# Nanobody substitutions against a bacterial carbonic anhydrase

A lysine on an exposed helix is the most distinctive feature of this site: its long, positively charged side chain stands among greasy and acidic neighbors, so a binder must satisfy both charge and carbon. The target is a bacterial carbonic anhydrase, one of a family of enzymes that interconvert carbon dioxide and bicarbonate. The binder is a nanobody, a single antibody domain that makes contact mainly through three loops, CDR1 to CDR3. Every structure and binding effect described here was computed from models, and none has been tested by experiment.

Target sequence: MLENAAHDMSYPPARGPVLLLSCMDPRLLDNTAMFMNHDNLENRYDQVIFAGASLGALGGGLPEYKHWKMTFFDHLAGAIELHRIEDVYILEHRHCGAYHKIFKVAAEFDDTPEGMAAEAELHLKYAQILTGEIEDWASARGVKLCVKSFLMDMRGTVSILQMPSGSNGSNGAPKLKKKSKKVKRT

Starting nanobody: EVQLQASGGGLVQAGGSLRLSCAASGSDLRLYTMAWYRQSPGKERELVAKSWGKRTIYADSVKGRFTISNDAAKNTVDLQMNSLKPEDTAVYYCNADKGGIDGSSKDAYSVWGQGTQVTVSS

Predicted complex (target, then binder):
């Protein structure tokens, strides 16, 4: 079993049981379990699995998958009722085939720093959209949820995509180290 | 498939305001990066503003003067343009893209509305 050697990041621990959203990709099942175990969540998380993770949970913007979003929020409600979860983990992964093959989103990225940054930004976009919908859903119900987003590569290395406001970096979190390249802002 | 209809252009004096609107049909815009671009004669099309989810990015030349806003219920994206300058004169185009935040014009799922002329007289 591969160890998640790059899971040396620091971020606030989950406050209790977690609802994990991840992709159905079979190549990462063991690495996903290792990531959760390293985060001290062995046997302390519910799972919901959608092709494309956050993009799938949003229904991909396609009529035939509209019910996937309803299903995700039904499971979120169930996880709160049954297990009193207060945290949601969105675990994205690199080279997700569902983006192109199911949801018609161009997602071909190489392993250059530019390619990896562009892939992370694409996953961040959908993770941010889903996070906003989770927060609106929770606010309408008087529930407080903490949503964290992560990106796993095909070797099981995990990077932070997004942390809740005011929680990131307060405990000396390791930074995602990449050599910066000037990015055109538009 | 998504189709975009831009409206709201016109002639306005410097210092004035205009509101552009881009209406979409055929798809839920929540998953799209929505953007306004503009093009002056003899120049390349340039980004004015982008929006996805609750996030926005603005070109430096319009920060503080222009505001992009989305209305998911109406499936529209608007550009409120205040304190207009003659340099803002251009054809304005709306764009919807399911691809990444950068390089969206290269995506096979990138859709453009027809342009609307904005003319700012001094």
């Amino acid at each position: 079993m591969l160890e998640n050697a790059a899971h040396d990041m620091s971020y606030p621990p989950a406050r209790g049981p977690v609802l994990l959203l991840s992709c159905m990709d079979p190549r990462l099942l063991d690495n996903t379990a290792m990531f959760m175990n390293h985060d001290n969540l062995e046997n302390r998380y519910d799972q919901v699995i959608f092709a494309g993770a956050s993009l799938g949970a949003l229904g991909g913007g396609l009529p035939e998958y509209k019910h996937w979003k309803m299903t995700f929020f039904d499971h979120l409600a169930g996880a709160i009722e049954l297990h009193r979860i207060e945290d949601v983990y969105i675990l994205e992964h690199r080279h997700c085939g569902a983006y192109h093959k199911i949801f018609k989103v161009a997602a071909e990225f190489d392993d250059t720093p530019e390619g990896m940054a562009a892939e992370a930004e694409l996953h961040l976009k959908y993770a941010q959209i889903l996070t906003g919908e989770i927060e609106d859903w929770a606010s309408a119900r008087g529930v407080k949820l903490c949503v964290k987003s992560f990106l796993m590569d095909m070797r099981g290395t995990v990077s932070i995509l997004q942390m809740p406001s005011g929680s990131n970096g307060s405990n000396g979190a390791p930074k995602l180290k990449k050599k910066s390249k000037k990015v055109k802002r538009t | 498939e998504v189709q975009l209809q831009a409206s709201g252009g016109g002639l306005v004096q410097a210092g004035g305001s205009l509101r552009l609107s881009c209406a979409a049909s055929g798809s839920d815009l929540r998953l799209y990066t929505m953007a306004w671009y503009r093009q002056s004669p003899g120049k390349e099309r340039e980004l004015v503003a982008k929006s996805w989810g609750k996030r926005t990015i603005y070109a430096d030349s319009v920060k503080g003067r222009f505001t992009i806003s989305n209305d998911a219920a109406k499936n529209t994206v608007d550009l409120q343009m205040n304190s207009l300058k003659p340099e803002d004169t251009a054809v304005y185009y709306c764009n919807a893209d399911k691809g990444g935040i950068d390089g969206s014009s290269k995506d096979a799922y990138s859709v453009w509305g027809q342009g609307t002329q904005v003319t700012v007289s001094s």

Residues are numbered sequentially along each chain, not by an antibody scheme. The lysine is target Lys125. In the starting model it met binder residues from all three loops, including Leu31 and Thr33 in CDR1, Trp52 in CDR2 and Ile101 in CDR3. Nearby, binder Arg30 formed a salt bridge with target Glu133. Each trial below was compared with the baseline, the best design up to that point.

## Trial 1: Gly100 to Pro, Ala108 to Gly

Change: Gly100 to Pro and Ala108 to Gly, both in CDR3. Predicted effect on the binder's hold on the target: tighter. The pair became the new baseline.

Gly100 had only grazed target Leu122, whereas Pro100 rested against Phe109, Ala118 and Leu122. Residue 108 had no steady contact before or after. The pose shifted, and Lys98 lost its packing against Val105 and a backbone hydrogen bond to Lys125. Proline's added nonpolar surface probably helped, but the two substitutions were not separated.

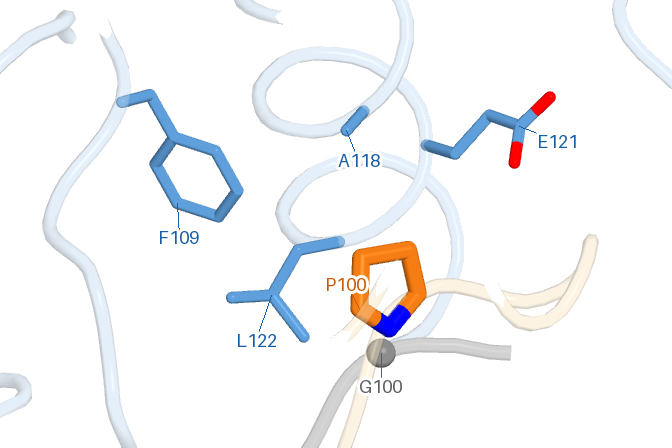
Gly100 to Pro, with target residues Phe109, Ala118, Glu121 and Leu122; old side chain gray, new one orange, target residues blue. Each close-up shows one of several predicted models, with close polar atoms joined by dashes; the text goes by what most predictions agree on, which may be fewer bonds.

## Trial 2: Leu31 to Asn, Lys54 to Arg, Tyr58 to Arg, Pro100 to Trp

Leu31 to Asn, Lys54 to Arg, Tyr58 to Arg and Pro100 to Trp, when placed in the baseline, were predicted to shift binding to the target very unfavorably. The baseline stood.

The model gave no reliable placement for this variant, so only the old contacts can be read. CDR1 Leu31 had lain against Leu58, Gly60, Gly61, Tyr126 and Ile129, and CDR2 Lys54 had paired with Asp136. CDR2 Tyr58 had made only slight contact, while Pro100 had covered Phe109, Ala118 and Leu122. Polar asparagine is a likely poor match for Leu31's largely nonpolar surroundings, though no single change can be blamed.

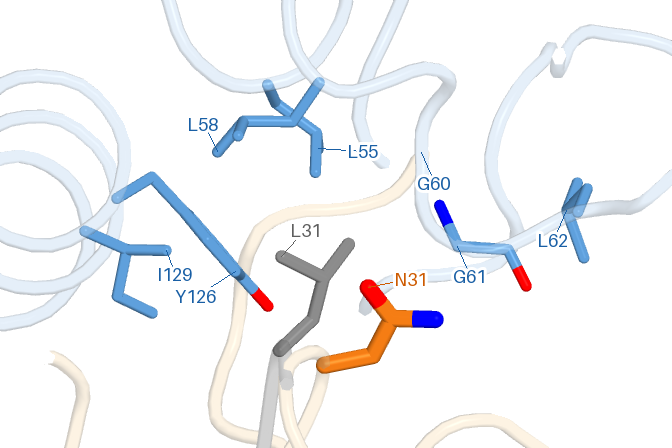
Leu31 to Asn, laid onto the earlier design's pose, with target residues including Leu58, Gly60, Gly61, Tyr126 and Ile129.

## Trial 3: Lys54 to Ser, Arg55 to Pro

This trial examined Lys54 to Ser with Arg55 to Pro, both in CDR2, and their predicted consequence for complex formation with the target: a large loss. The baseline was kept.

Lys54 had formed a salt bridge with target Asp136 and touched Gly132, while Arg55 had lain along Gln128. The new pose could not be trusted. Serine carries no charge to pair with Asp136, which may account for part of the loss; the share due to Pro55 is unknown.

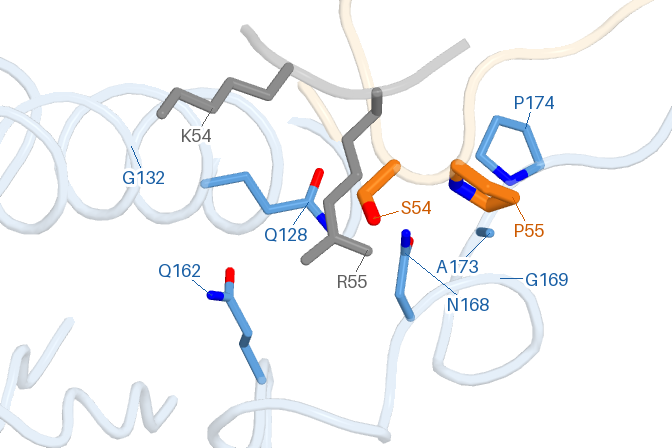
Lys54 to Ser and Arg55 to Pro, laid onto the earlier design's pose, with target residues including Gln128, Gly132 and Pro174.

## Trial 4: Trp52 to Phe, Ser105 to Pro

Change: Trp52 to Phe in CDR2 and Ser105 to Pro in CDR3. Predicted effect on the binder's hold on the target: looser. The baseline did not change.

Trp52 had packed against Lys125 and Pro174 and hydrogen-bonded to Gln128. Phe52 kept Lys125 and gained Leu122, but lost the other two. Residue 105 had no steady contact either way. In the shifted pose, Leu31 and Thr33 lost their hydrogen bonds to Lys125, while Ser27 gained one to the backbone of Gly61. Phenylalanine's side chain cannot hydrogen-bond to Gln128, a plausible part of the cost.

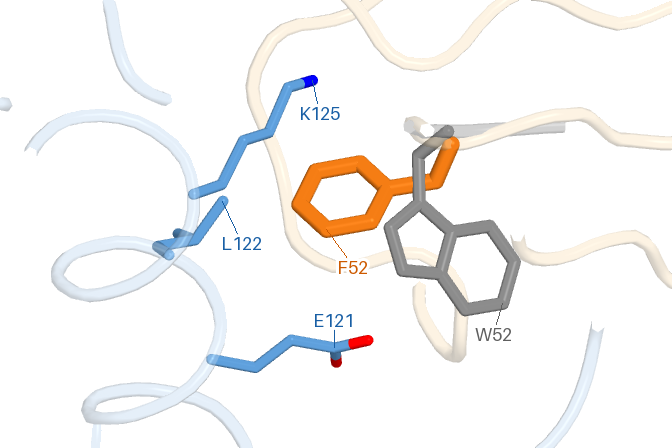
Trp52 to Phe, with the old binder laid onto the new pose and target residues Glu121, Leu122 and Lys125.

## Trial 5: Leu31 to Trp, Ala59 to Gln, Lys98 to Ser, Asp102 to Asn

Leu31 to Trp, Ala59 to Gln, Lys98 to Ser and Asp102 to Asn, when placed in the baseline, were predicted to shift binding strongly away from the target. They were not carried forward.

Again the modeled placement was unreliable. Leu31 had occupied the patch around Gly60, Gly61 and Tyr126. In CDR3, the backbones of Lys98 and Asp102 had hydrogen-bonded to Tyr126 and Glu121; CDR2 Ala59 had no steady contact. Tryptophan is much larger than leucine and may not have fitted that patch, but the four changes cannot be told apart.

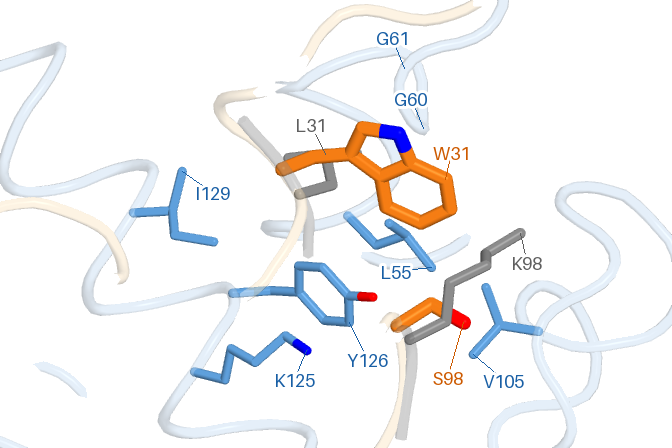
Leu31 to Trp and Lys98 to Ser, with target residues including Gly60, Gly61, Val105, Lys125 and Tyr126.

## Trial 6: Trp52 to Phe, Lys98 to Leu

This trial paired Trp52 to Phe with Lys98 to Leu, and the predicted consequence for complex formation with the target was a loss. The baseline remained in place.

No dependable pose emerged. Trp52 had again offered Lys125 and Pro174 its ring and Gln128 a hydrogen bond, and Lys98 had held Tyr126 through its backbone. The missing hydrogen bond to Gln128 may have mattered, as in Trial 4, but the contribution of Leu98 could not be judged.

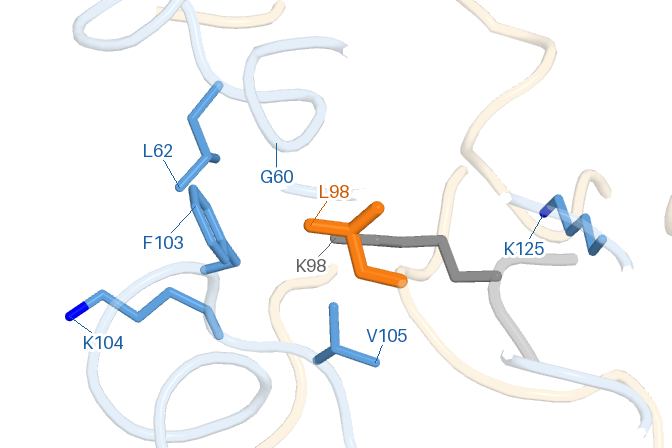
Lys98 to Leu, with target residues including Leu62, Phe103, Lys104 and Val105.

## Trial 7: Asp97 to Tyr

Change: Asp97 to Tyr, at the start of CDR3. Predicted effect on the binder's hold on the target: tighter. This single substitution set a new baseline.

Asp97 had held Lys125 through a backbone hydrogen bond; Tyr97 instead packed against Ala106. As the pose shifted, Ser27 gained a hydrogen bond to the backbone of Gly61 and Arg30 reached Ile129, while Leu31 gave up Leu58, Gly61 and its bond to Lys125. Tyrosine's broad aromatic ring probably suits Ala106 better than a small charged side chain would.

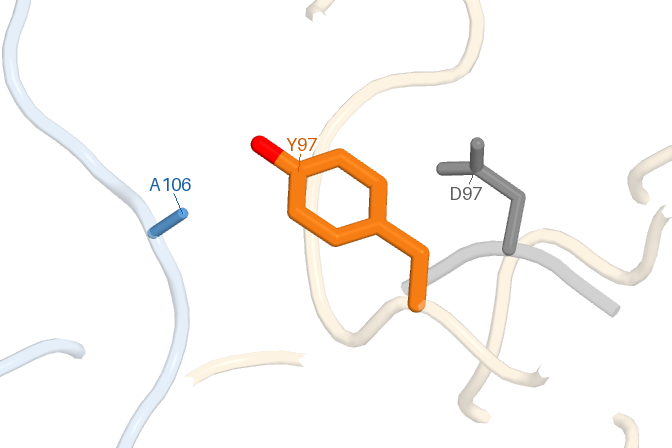
Asp97 to Tyr, with target residue Ala106.

## Trial 8: Met34 to Val, Trp52 to Phe, Lys54 to Gly, Lys98 to Leu

Met34 to Val, Trp52 to Phe, Lys54 to Gly and Lys98 to Leu, when placed in the baseline, were predicted to shift binding favorably toward the target. All four were carried forward.

In this baseline's pose, CDR1 Met34 and CDR2 Lys54 had no steady contact, and their replacements had none either. Phe52 kept Leu122 and Lys125 and added Tyr126. Lys98 had hydrogen-bonded to the backbones of Gly60 and Phe103; Leu98 gave that up, kept Lys104 and Val105, and added Gly61 and Leu62. Tyr32 also gained Gly61, while Tyr109 lost several contacts. Leucine probably suits this nonpolar pocket, but the gain belongs to the set.

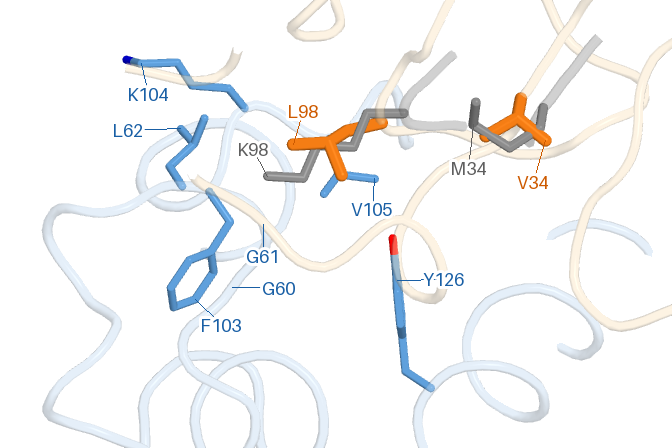
Met34 to Val and Lys98 to Leu, with target residues including Gly61, Leu62, Lys104 and Val105.

## Trial 9: Leu98 to Thr

This trial tested Leu98 to Thr alone, and its predicted consequence for complex formation with the target was a large loss. Leu98 stayed in the baseline.

Thr98 kept Val105 and the backbone pairing with Ala106, but lost Gly61, Leu62 and Lys104. Neighbors slipped too: Tyr32 left Gly61, Phe52 left Tyr126 and Tyr109 left Leu62. Threonine is smaller and more polar than leucine, and so probably filled the pocket less well.

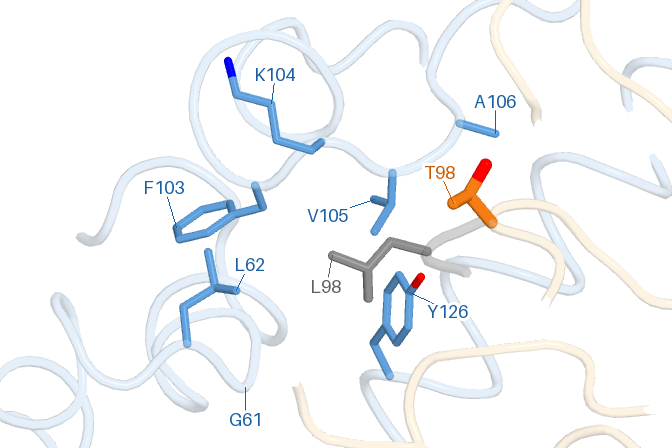
Leu98 to Thr, with target residues including Gly61, Leu62, Lys104 and Val105.

## Trial 10: Tyr109 to Gln

Change: Tyr109 to Gln, late in CDR3. Predicted effect on the binder's hold on the target: much looser. The baseline was unaltered.

Gln109 retained both contacts of Tyr109, packing against Leu62 and backbone pairing with Lys104. Elsewhere, Leu31 lost Gly60 and Leu98 lost Leu62. Loss of the aromatic ring may have weakened support for this greasy patch, though the contacts do not fully explain so large an effect.

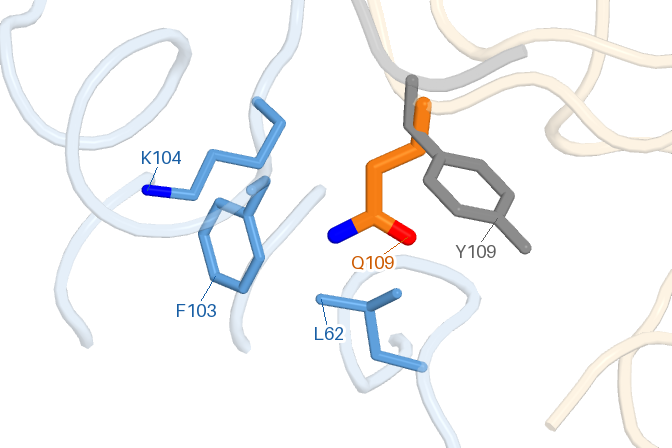
Tyr109 to Gln, with target residues Leu62, Phe103 and Lys104.

## Trial 11: Gly26 to Asn, Asp107 to Asn

Gly26 to Asn and Asp107 to Asn, when placed in the baseline, were predicted to leave binding to the target about where it was. The baseline was retained.

CDR1 residue 26 made only glancing contact before and after. In CDR3, Asp107 had sat near Glu108, a like charge; Asn107 removed that clash and hydrogen-bonded to His100 through its backbone. Ser27, however, lost its bond to the backbone of Gly61. Relief from repulsion may have been offset by that loss.

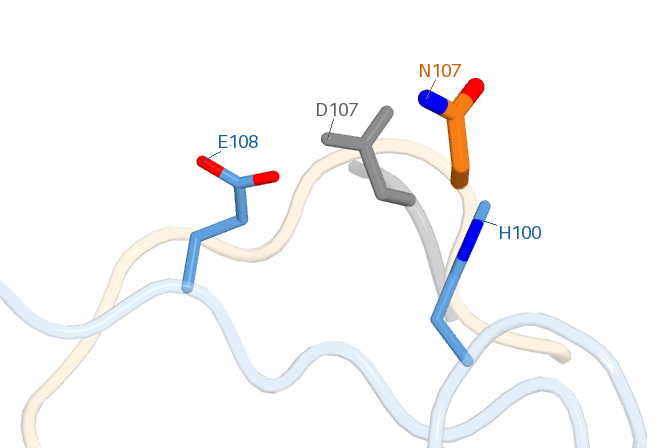
Asp107 to Asn, with target residues His100 and Glu108.

## Trial 12: Gly108 to Asp

This trial placed Gly108 to Asp in CDR3, and its predicted consequence for complex formation with the target was a large loss. Gly108 was kept.

Gly108 had lightly brushed Lys104, Val105 and Ala106; Asp108 had no steady contact. Around it, Leu98 and Tyr109 both left Leu62, and Tyr109 lost its backbone pairing with Lys104, despite new packing against Phe103, His100 and Lys104. The added bulk of aspartate probably disturbed a tightly fitted stretch of loop.

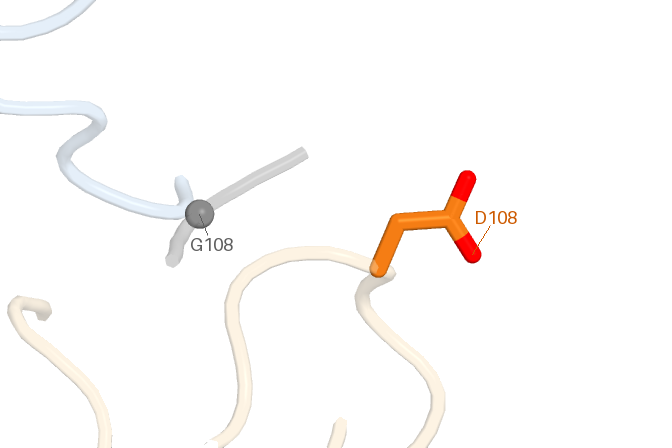
Gly108 to Asp, with the old binder laid onto the new pose; no target residue is close enough to be drawn.

## Trial 13: Phe52 to Tyr, Pro100 to Leu

Change: Phe52 to Tyr and Pro100 to Leu. Predicted effect on the binder's hold on the target: looser. Neither was adopted into the baseline.

Tyr52 kept Leu122 and Lys125 but lost Tyr126. Leu100 exchanged Ala106 for Ala118, Glu121 and Leu122 while keeping Phe109, and Leu98 lost Leu62. Leucine made more contacts than proline, so contact number does not explain the result; its greater flexibility may have carried a cost.

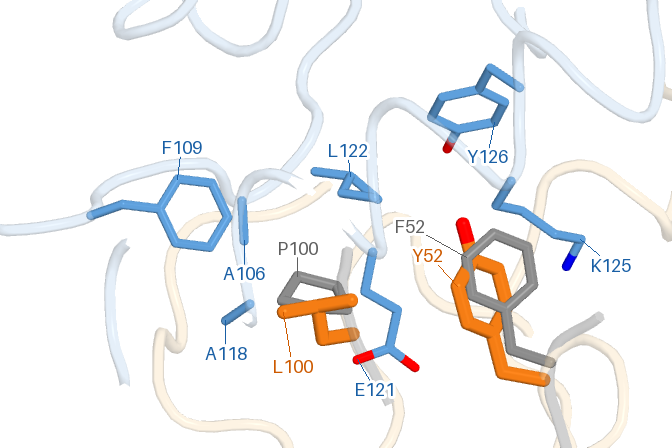
Phe52 to Tyr and Pro100 to Leu, with target residues including Ala106, Phe109, Leu122 and Tyr126.

## Trial 14: Ser27 to Asn, Gly53 to Ala, Gly99 to Arg, Tyr109 to Phe

Ser27 to Asn, Gly53 to Ala, Gly99 to Arg and Tyr109 to Phe, when placed in the baseline, were predicted to shift binding to the target very unfavorably. The baseline held.

The model could not settle on a pose. Ser27 had bonded to the backbone of Gly61, and Tyr109 had covered Leu62. Gly53 and Gly99 had made only light contact, the latter with Val105, Ala106 and Leu122. Arginine's bulk at position 99 was perhaps hard to accommodate there, but the four effects remain entangled.

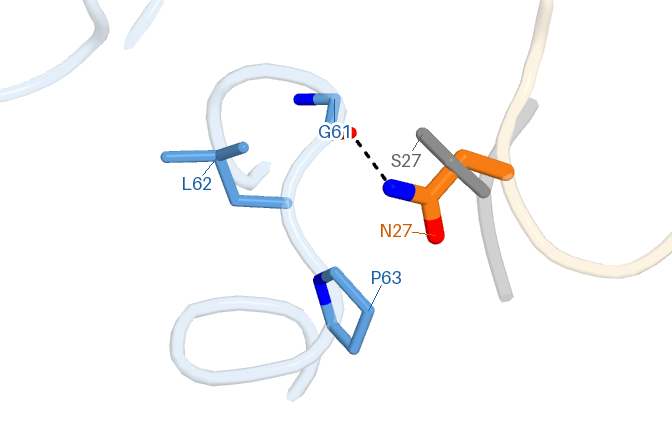
Ser27 to Asn, with target residues Gly61, Leu62 and Pro63.

## Trial 15: Phe52 to Trp, Leu98 to Pro

This trial joined Phe52 to Trp with Leu98 to Pro, and the predicted consequence for complex formation with the target was a loss. The baseline was not replaced.

Trp52 reproduced all of Phe52's contacts. Pro98 kept Lys104 and Val105 but lost Gly61, Leu62 and the backbone pairing with Ala106. Ser27 and Leu31 also lost hydrogen bonds, to Gly61 and Tyr126. Proline's restricted backbone, less able to hydrogen-bond, is a likely contributor.

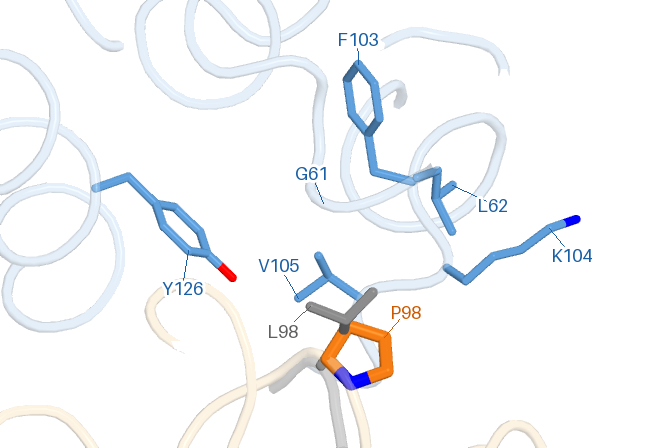
Leu98 to Pro, with target residues including Gly61, Leu62, Lys104 and Val105.

## Trial 16: Ser27 to Arg, Leu98 to Ile

Change: Ser27 to Arg and Leu98 to Ile. Predicted effect on the binder's hold on the target: much looser. The baseline was left as it stood.

Arg27 kept the hydrogen bond to the backbone of Gly61 and added Pro63. Ile98 kept Val105 and the backbone pairing with Ala106 but lost Gly61, Leu62 and Lys104. Isoleucine is as greasy as leucine but differently branched, so side-chain shape probably matters here, although Arg27 may have contributed.

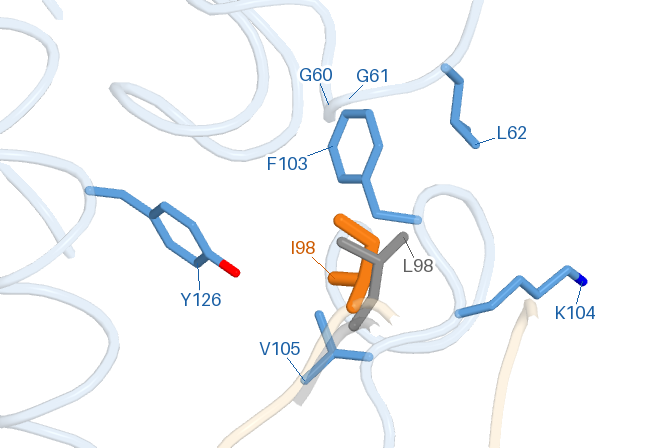
Leu98 to Ile, with target residues including Gly61, Leu62, Lys104 and Val105.

## The best design

The best design was the baseline set in Trial 8, predicted to bind far better than the starting nanobody. It carries Val34, Phe52, Gly54, Tyr97, Leu98, Pro100 and Gly108.

Final nanobody: EVQLQASGGGLVQAGGSLRLSCAASGSDLRLYTVAWYRQSPGKERELVAKSFGGRTIYADSVKGRFTISNDAAKNTVDLQMNSLKPEDTAVYYCNAYLGPIDGSSKDGYSVWGQGTQVTVSS

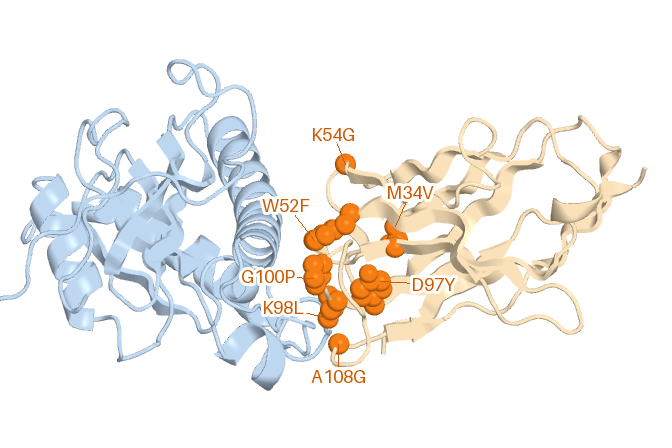
The whole final complex, target pale blue and binder pale orange, with the side chains that differ from the start as orange spheres.

## What this target wants from a binder

The predictions favor a greasy core centered on binder position 98. Leucine there reached Gly61, Leu62, Lys104 and Val105. Threonine alone was much worse; proline and isoleucine also fared worse, though with partners. Context mattered: Leu98 with Phe52 failed in an earlier pose, then succeeded within a larger set.

Around that core, the predictions favor tyrosine at 97, supported by a single substitution, and at 109, where glutamine alone was costly. Leucine at 31 is favored more tentatively, since both replacements came in groups. Position 52 calls for an aromatic ring against Leu122 and Lys125; phenylalanine is the current choice, but its rivals were never tested alone. Proline at 100 has similar, unisolated support. Position 108 should stay small, as aspartate there was strongly disfavored.

Charge should answer charge. In the final model, Arg30 pairs with Glu133 and Arg55 with Glu121, so basic side chains suit these acidic spots. Acidic ones near Glu108, Glu121 or Glu133 look less suitable on general grounds, although removing Asp107's charge, alongside another change, brought no predicted gain. Best avoided are polar or reshaped side chains at 98 and added bulk at 108.